Target, peptide methionine sulfoxide reductase MsrB: MADEKLEKSVEEPSDPKALADADWRAKLNRDQYEVTRNSGTERAFSGEYCDTKTSGVYRCVCCGNSLFSSTTKFDSGTGWPSYYEPVDDAAVTDKSDASHGVVRTEVVCSHCDAHLGHVFPDGPQPTGLRYCINSLALDLDPDDGLKE

Starting design, an 81-residue minibinder: QPLDVSVRVLSLEKVDHPKFNVGRAIADITVNGKTETITSIQQILSDKVKRDMVPGMLAFTLEEKGYDDDTIAEVVRLLEQ

In silico complex, binder last:
């Protein structure tokens, strides 16, 4: 009997912030878990979406929340997928930390608190922002419905 | 820890940004005789740049560029003298 993953609680219409850590460990592979639940960072240029040009919506790998559109994706040269804004203001939550008068801002999924990456003020027009996101935190939902 | 590191701040200025207070610091970082010009663009807490922000600004940029922790710490120490 294959007991690799039990999915009953994650697929229900429930508050993903109420899920236990063990439920996330069952849903996610080790690398996805390390990034999203333990604030890890994938190696530069290693992620699935670094060079992806497919049209679609990038969803939270943990809870399925819509996070970024392919239309805001740009090539930052950093080795991580980069977006100049989220799909809407409610999709992500900024968690800012200041040190010595300088601010560094973590970006998390607003629905499940998954760690996604960071936002920087060195991005392109129109926002001037660079959302530097781990591929391991994302699941691309292509516009034509084909799986990646 | 004896490292041969030096830092020379070339400029520090406020940068127009649609959402944040943003500063830009430019510095030459020399490590064991090799010099790289580093441009650091960072969100700052106030509407004016201040010299005491430079250590933090450079530290964040050097970390992103892959400098090791000992080099970053020495740059910060030199700037805080």
């Amino acid at each position: 009997m294959a007991d690799e993953k039990l999915e009953k609680s994650v697929e229900e219409p429930s508050d993903p912030k109420a899920l236990a850590d063990a439920d996330w460990r069952a849903k996610l592979n080790r690398d996805q878990y390390e990034v999203t639940r333990n604030s890890g960072t994938e190696r530069a240029f290693s992620g699935e979406y670094c060079d992806t040009k497919t049209s679609g919506v990038y969803r939270c790998v943990c809870c399925g929340n819509s996070l970024f559109s392919s239309t805001t994706k740009f090539d930052s040269g950093t080795g991580w997928p980069s977006y100049y804004e989220p799909v809407d203001d409610a999709a992500v939550t900024d968690k800012s930390d200041a040190s010595h008068g300088v601010v560094r801002t973590e970006v998390v999924c607003s629905h499940c608190d998954a760690h996604l990456g960071h936002v920087f003020p060195d991005g392109p027009q129109p926002t001037g922002l660079r959302y530097c996101i781990n591929s391991l935190a994302l699941d691309l939902d292509p516009d034509d419905g084909l799986k990646e | 820890q004896p490292l041969d590191v030096s830092v020379r701040v070339l400029s520090l200025e406020k940068v127009d940004h649609p959402k944040f207070n943003v500063g830009r610091a430019i510095a030459d970082i020399t490590v064991n005789g090799k010099t790289e010009t580093i441009t650091s663009i960072q969100q700052i807490l106030s509407d004016k740049v201040k010299r005491d922000m430079v250590p933090g600004m450079l530290a964040f940029t050097l970390e992103e560029k892959g400098y090791d922790d000992d080099t970053i710490a020495e740059v910060v120490r030199l700037l805080e003298q």

The site has two neighbouring patches. The binder's third strand and the loop after it pair with the backbone of target G101 and V103, while its first helix covers target V102 and forms salt bridges with R104 and R130. A binder loop and the adjacent strands also meet the target loops carrying P121, D122, G128 and L129. Every structure and outcome here is computed, and none comes from a binding measurement.

The first variant changes I to T at position 41 and Q to M at position 42, both in the binder's third strand. I41 rests against target D122, and Q42 against target V102. The pair is predicted to be harmless, with no real gain. Both new side chains keep the old partners, which may be why little changes, although binder E64 now reaches target F120. The starting sequence remains the working design.

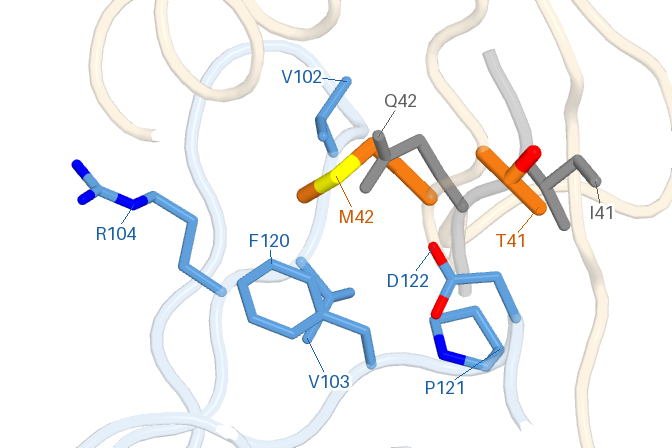
I41T and Q42M near target V102, F120 and D122, with old side chains in gray, new ones in orange and target residues in blue. Dashes in these pictures mark polar contacts in a single prediction; a bond that most other predictions lack is treated as absent in the text.

Next is L to S at position 45, in the loop after that strand. The leucine touches target A98, G101 and V103, and its backbone hydrogen bonds to that of G101. This substitution is predicted to strengthen binding. Serine gives up A98 and V103 but keeps the backbone pairing and adds a side-chain hydrogen bond to the G101 backbone. A small residue probably fits more comfortably beside this glycine. S45 goes into the working design.

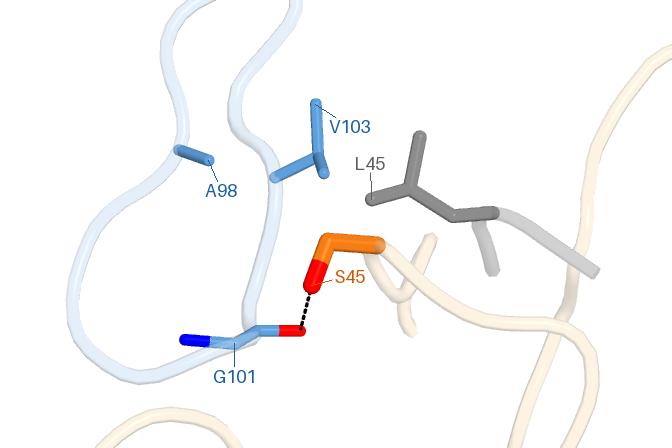
L45S beside target A98, G101 and V103.

On that background, I to F at position 44 comes with M to S at position 57. I44 only grazes target G101 and V103, whereas M57 reaches from the helix onto target V102. The modelled interface deteriorates sharply, and the binder can no longer be placed with confidence. Lost hydrophobic cover over V102 or crowding by the new ring could be responsible, but the two effects cannot be separated.

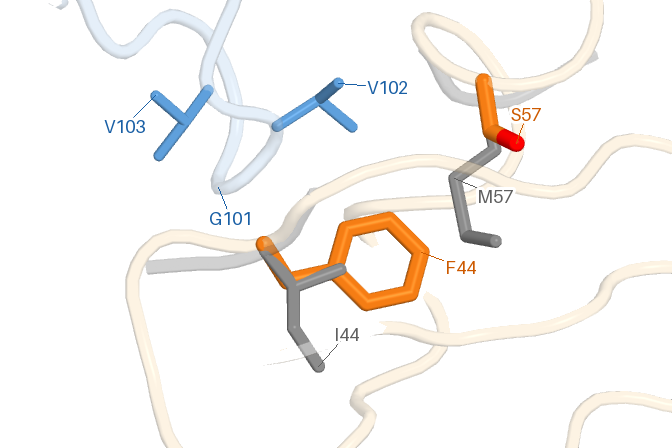
I44F and M57S with target G101, V102 and V103.

V to I at position 22 alters a second-strand residue that sits against target P121. The result is expected to be a much weaker binder. No reliable bound arrangement emerges, so there are no new contacts to inspect. Isoleucine is just one carbon larger than valine, which suggests there is little spare room here.

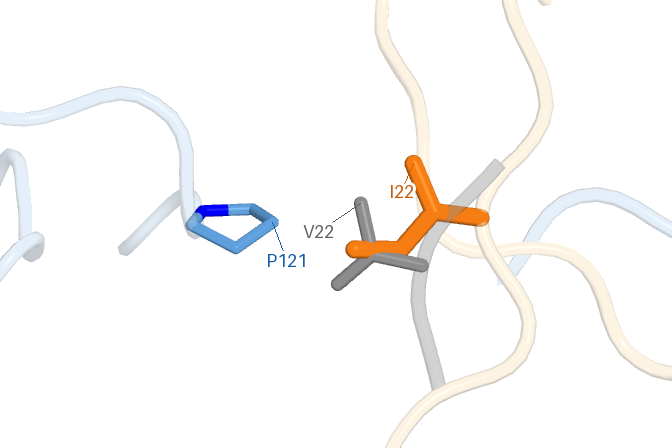
V22I next to target P121.

K to I at position 19 replaces a loop lysine that forms a salt bridge with target D94 and lies along target L129. It is predicted to be very harmful. Isoleucine cannot pair with the aspartate and hardly reaches L129. Lysine probably suits this spot because it offers both a long nonpolar stem and a charged tip.

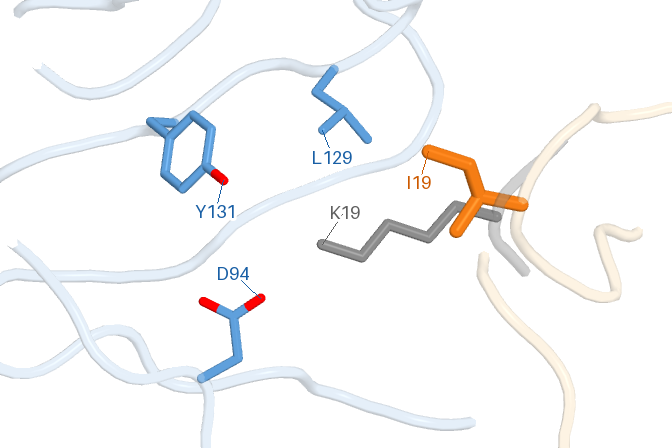
K19I with target D94, L129 and Y131.

Another variant combines I to E at position 41 with F to M at position 60. I41 contacts target D122, and the helix residue F60 lies over target V102 and R104. Together they are predicted to weaken binding greatly, leaving no dependable model of the complex. Glutamate may be repelled by D122, and methionine lacks a flat ring to lay against the arginine, so either could contribute.

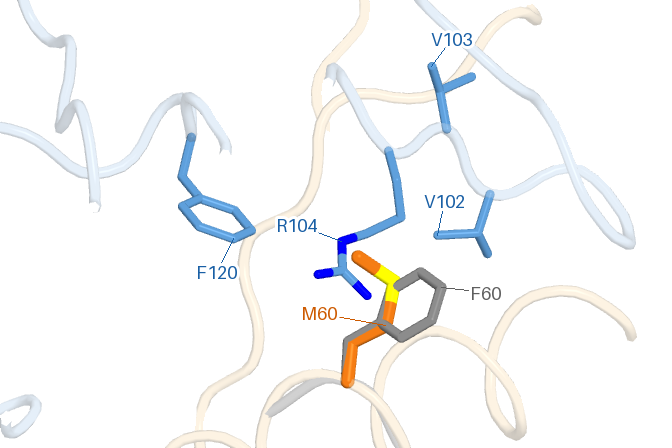
F60M, with the variant laid onto the earlier design's pose, near target V102, V103, R104 and F120.

M to S at position 53 shortens a helix side chain that covers target G101 and V102. The modelled interface deteriorates. Serine only brushes target H100, G101 and V102, so the likely cost is the nonpolar contact that methionine's length provides.

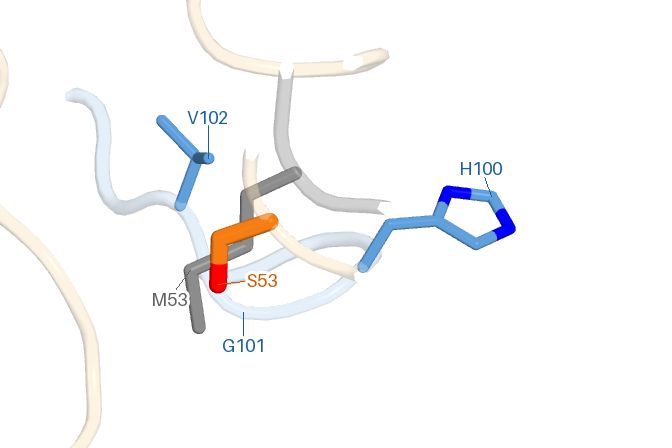
M53S facing target H100, G101 and V102.

Then come Q to L at position 43 and I to L at position 44. Q43 lies against target V103, pairs with its backbone and hydrogen bonds to target T105, while I44 makes only glancing contact. This variant is expected to be a far weaker binder, and its position on the target becomes uncertain. A leucine side chain cannot hydrogen bond to T105, which is one plausible cause, though the change at 44 may also disturb the local backbone.

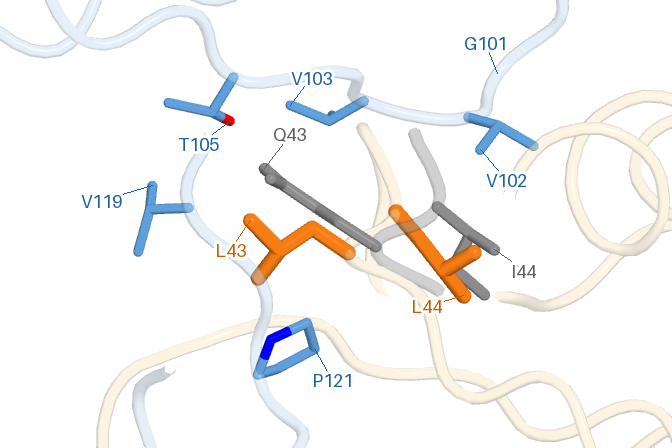
Q43L and I44L near target G101, V103 and T105.

F to Y at position 20 and F to Y at position 60 each add a hydroxyl to a ring. F20 leans on target L129, and F60 on target V102 and R104. The combination is predicted to be helpful. The tyrosines keep the same partners, so the contacts do not explain the gain or show which substitution supplies it. Y20 and Y60 join S45 in the working design.

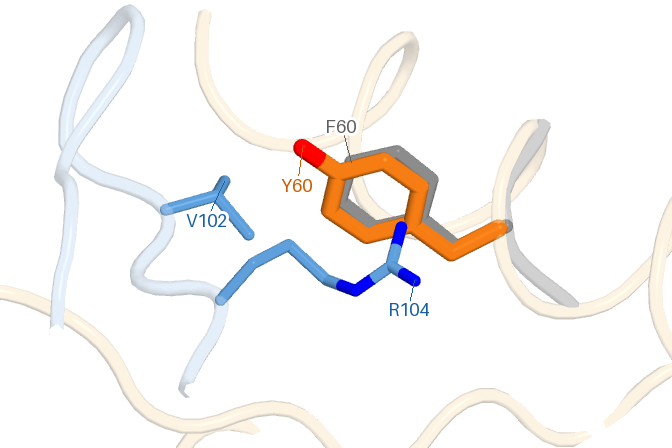
F60Y against target V102 and R104.

Q to Y at position 42 is tried alongside D to N at position 52. Q42 touches target V102, and D52, in the helix, just skims target H100. The pair is predicted to weaken binding substantially. Y42 keeps V102 and adds target F120, while N52 stays marginal. Elsewhere, binder I41 loses a contact with target P121, and binder E64 loses one with target T78. The bulky ring may be nudging its neighbours away, though the loss of charge at 52 could matter too.

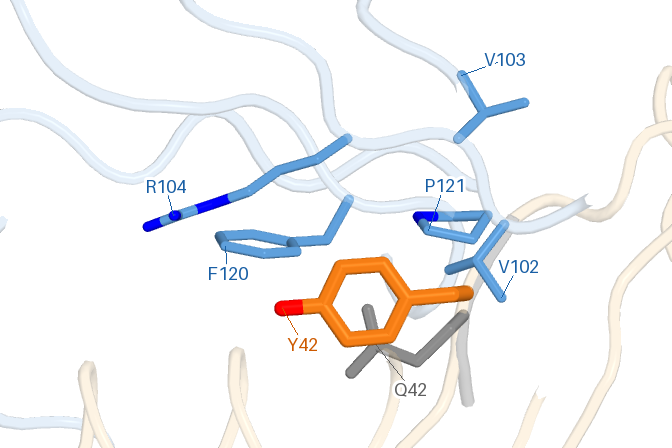
Q42Y among target V102, R104, F120 and P121.

V to Y at position 22 and Y to W at position 60 enlarge a side chain at each patch. V22 meets target P121, and Y60 meets target V102 and R104. The modelled interface deteriorates badly, with no convincing placement of the binder. Crowding at 22 would agree with the earlier isoleucine result, but the tryptophan may share the blame.

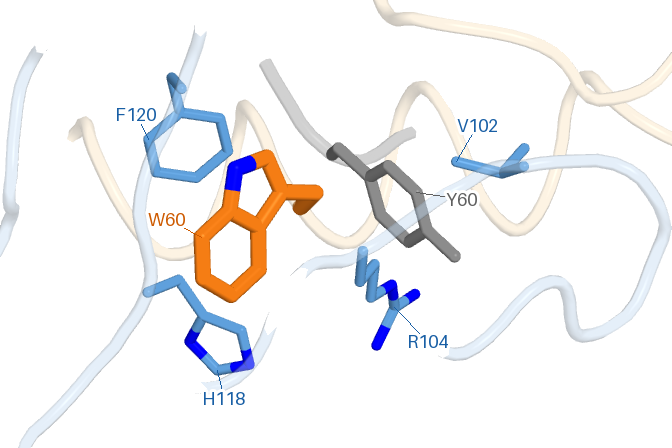
Y60W with target V102, R104, H118 and F120.

V to I at position 22 now returns alone, on the working design with Y20 and Y60, where the valine still contacts target P121. Again it is predicted to be very harmful. This time the contacts can be read: I22 stays on P121, but binder H17 comes off that proline and loses its hydrogen bonds to the backbone of target P121 and G128. The extra bulk seems to dislodge the nearby histidine.

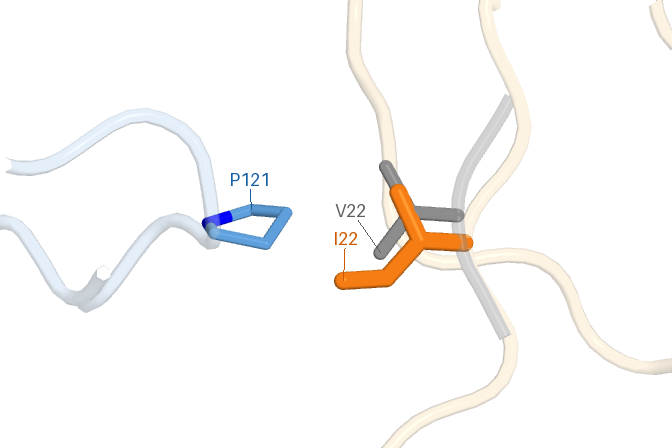
V22I and target P121.

The next variant pairs S to A at position 45 with G to Q at position 56. S45 hydrogen bonds to target G101 through both backbone and side chain, and G56, in the helix, has no consistent target contact. This one is expected to be a stronger binder. A45 keeps the backbone bond and stays close against G101, while Q56 hydrogen bonds to target S99 and touches both S99 and V102.

Those added contacts are a plausible source of the gain, as is replacing a glycine within a helix, but neither substitution is tested alone. The serine hydroxyl appears dispensable, which fits the idea that small size is what suits 45. The working design takes on both A45 and Q56.

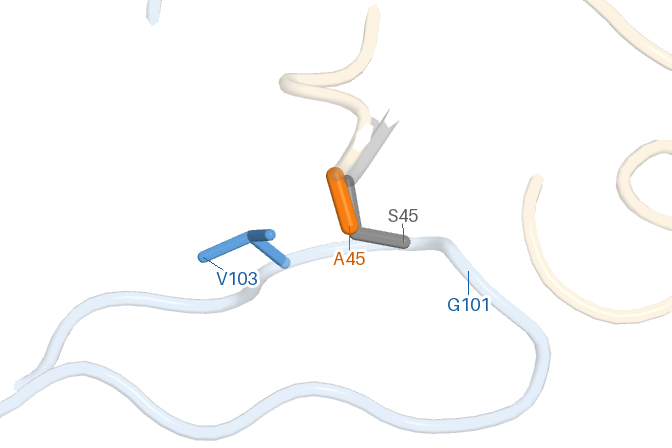
S45A beside target G101 and V103.

I to H at position 41 arrives with M to L at position 53. At this stage I41 spans target P121 and D122, and M53 covers target G101 and V102. The changes are predicted to weaken binding markedly. H41 keeps only D122, L53 retains the methionine's partners, and binder Q56 switches its hydrogen bond from target S99 to H100. Losing the proline contact or shifting the helix could each account for the result.

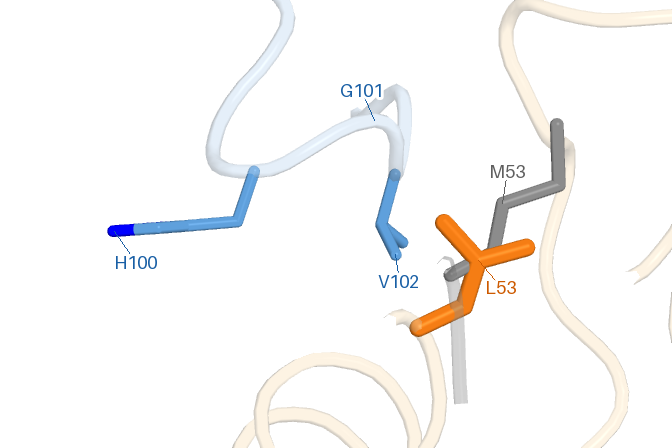
M53L with target H100, G101 and V102.

H to N at position 17 is combined with I to E at position 44. H17 sits on target P121 and hydrogen bonds to the backbone of P121 and G128, while I44 scarcely meets the target. The modelled interface deteriorates severely. N17 makes no lasting contact, E44 remains peripheral, and binder Q43 loses its bond to target T105. Asparagine can form hydrogen bonds, but probably lacks the reach and shape needed here, and the glutamate may separately unsettle Q43.

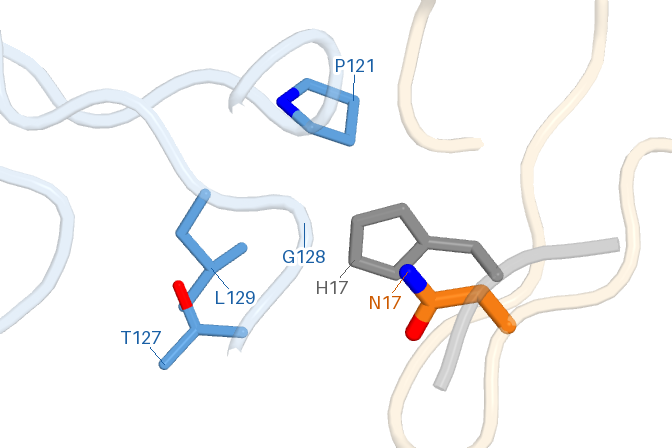
H17N near target P121, T127, G128 and L129.

H to L at position 17 and Y to W at position 60 replace that same histidine and the ring over target V102 and R104. The pair is predicted to be highly harmful. L17 makes only faint contact with target P121, and binder Q43 again lets go of target T105. W60 extends to target S99 and V103, and binder E64 picks up target W80. The broader contact apparently does not make up for the missing hydrogen bonds, although tryptophan's own effect is not isolated.

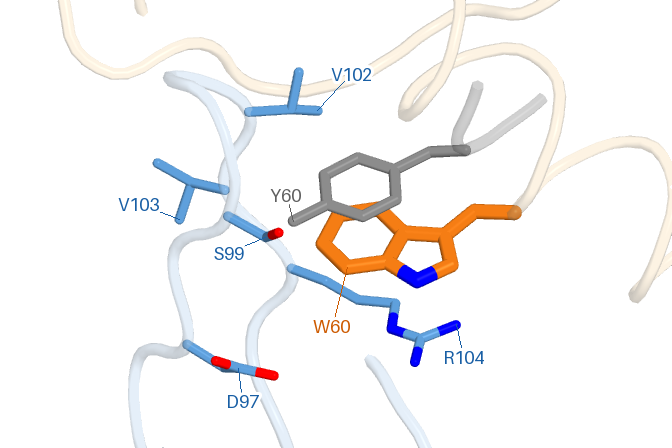
Y60W with target S99, V102, V103 and R104.

H to I at position 17 is paired with P to T at position 18. The histidine holds the backbone of target P121 and G128, and the proline lightly brushes target T127. The variant is expected to be a much weaker binder. I17 hardly reaches target P121, although T18 now contacts it and binder E64 touches target W80. Every replacement of H17 loses its hydrogen bonds to the target backbone, which points to a shared cause, even though each comes with a second substitution.

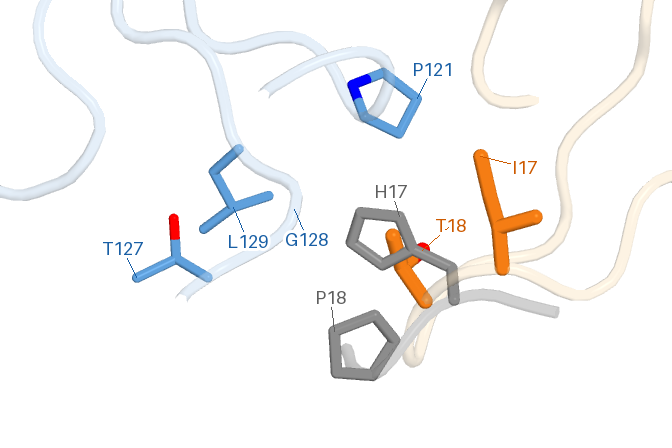
H17I and P18T beside target P121, T127, G128 and L129.

The best design overall carries F to Y at position 20, L to A at position 45, G to Q at position 56 and F to Y at position 60. It is predicted to bind far more strongly than the starting design, and its interface is modelled with confidence.

Final sequence: QPLDVSVRVLSLEKVDHPKYNVGRAIADITVNGKTETITSIQQIASDKVKRDMVPQMLAYTLEEKGYDDDTIAEVVRLLEQ

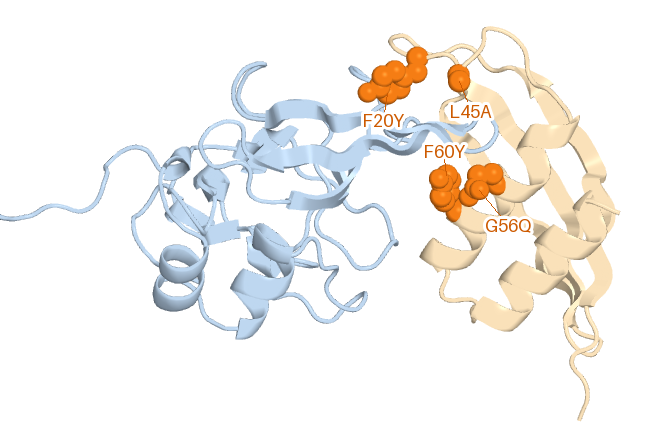
The whole final complex, with the target in pale blue, the binder in pale orange and side chains that differ from the start as orange spheres.

For this target, the predictions favor a binder that pairs with the backbone of target G101 and V103, using a small residue at 45 and a glutamine at 43 that also reaches target T105. Around target V102 they favor binder Q42, long nonpolar methionines at 53 and 57, and a glutamine at 56 that hydrogen bonds to target S99. A tyrosine at 60 lies over target V102 and R104, and binder E63 and E64 complement the charges of target R104 and R130.

At the other patch, the models prefer histidine at 17 for the backbone of target P121 and G128, valine at 22 and isoleucine at 41 against P121, and lysine at 19 and tyrosine at 20 along target L129. The clearest things to avoid are extra bulk at 22, isoleucine in place of K19 and a short polar residue at 53. On the less direct evidence of paired substitutions, the predictions also disfavor replacing H17 or Q43, shortening M57, and placing glutamate or histidine at 41, tyrosine at 42, or methionine or tryptophan at 60.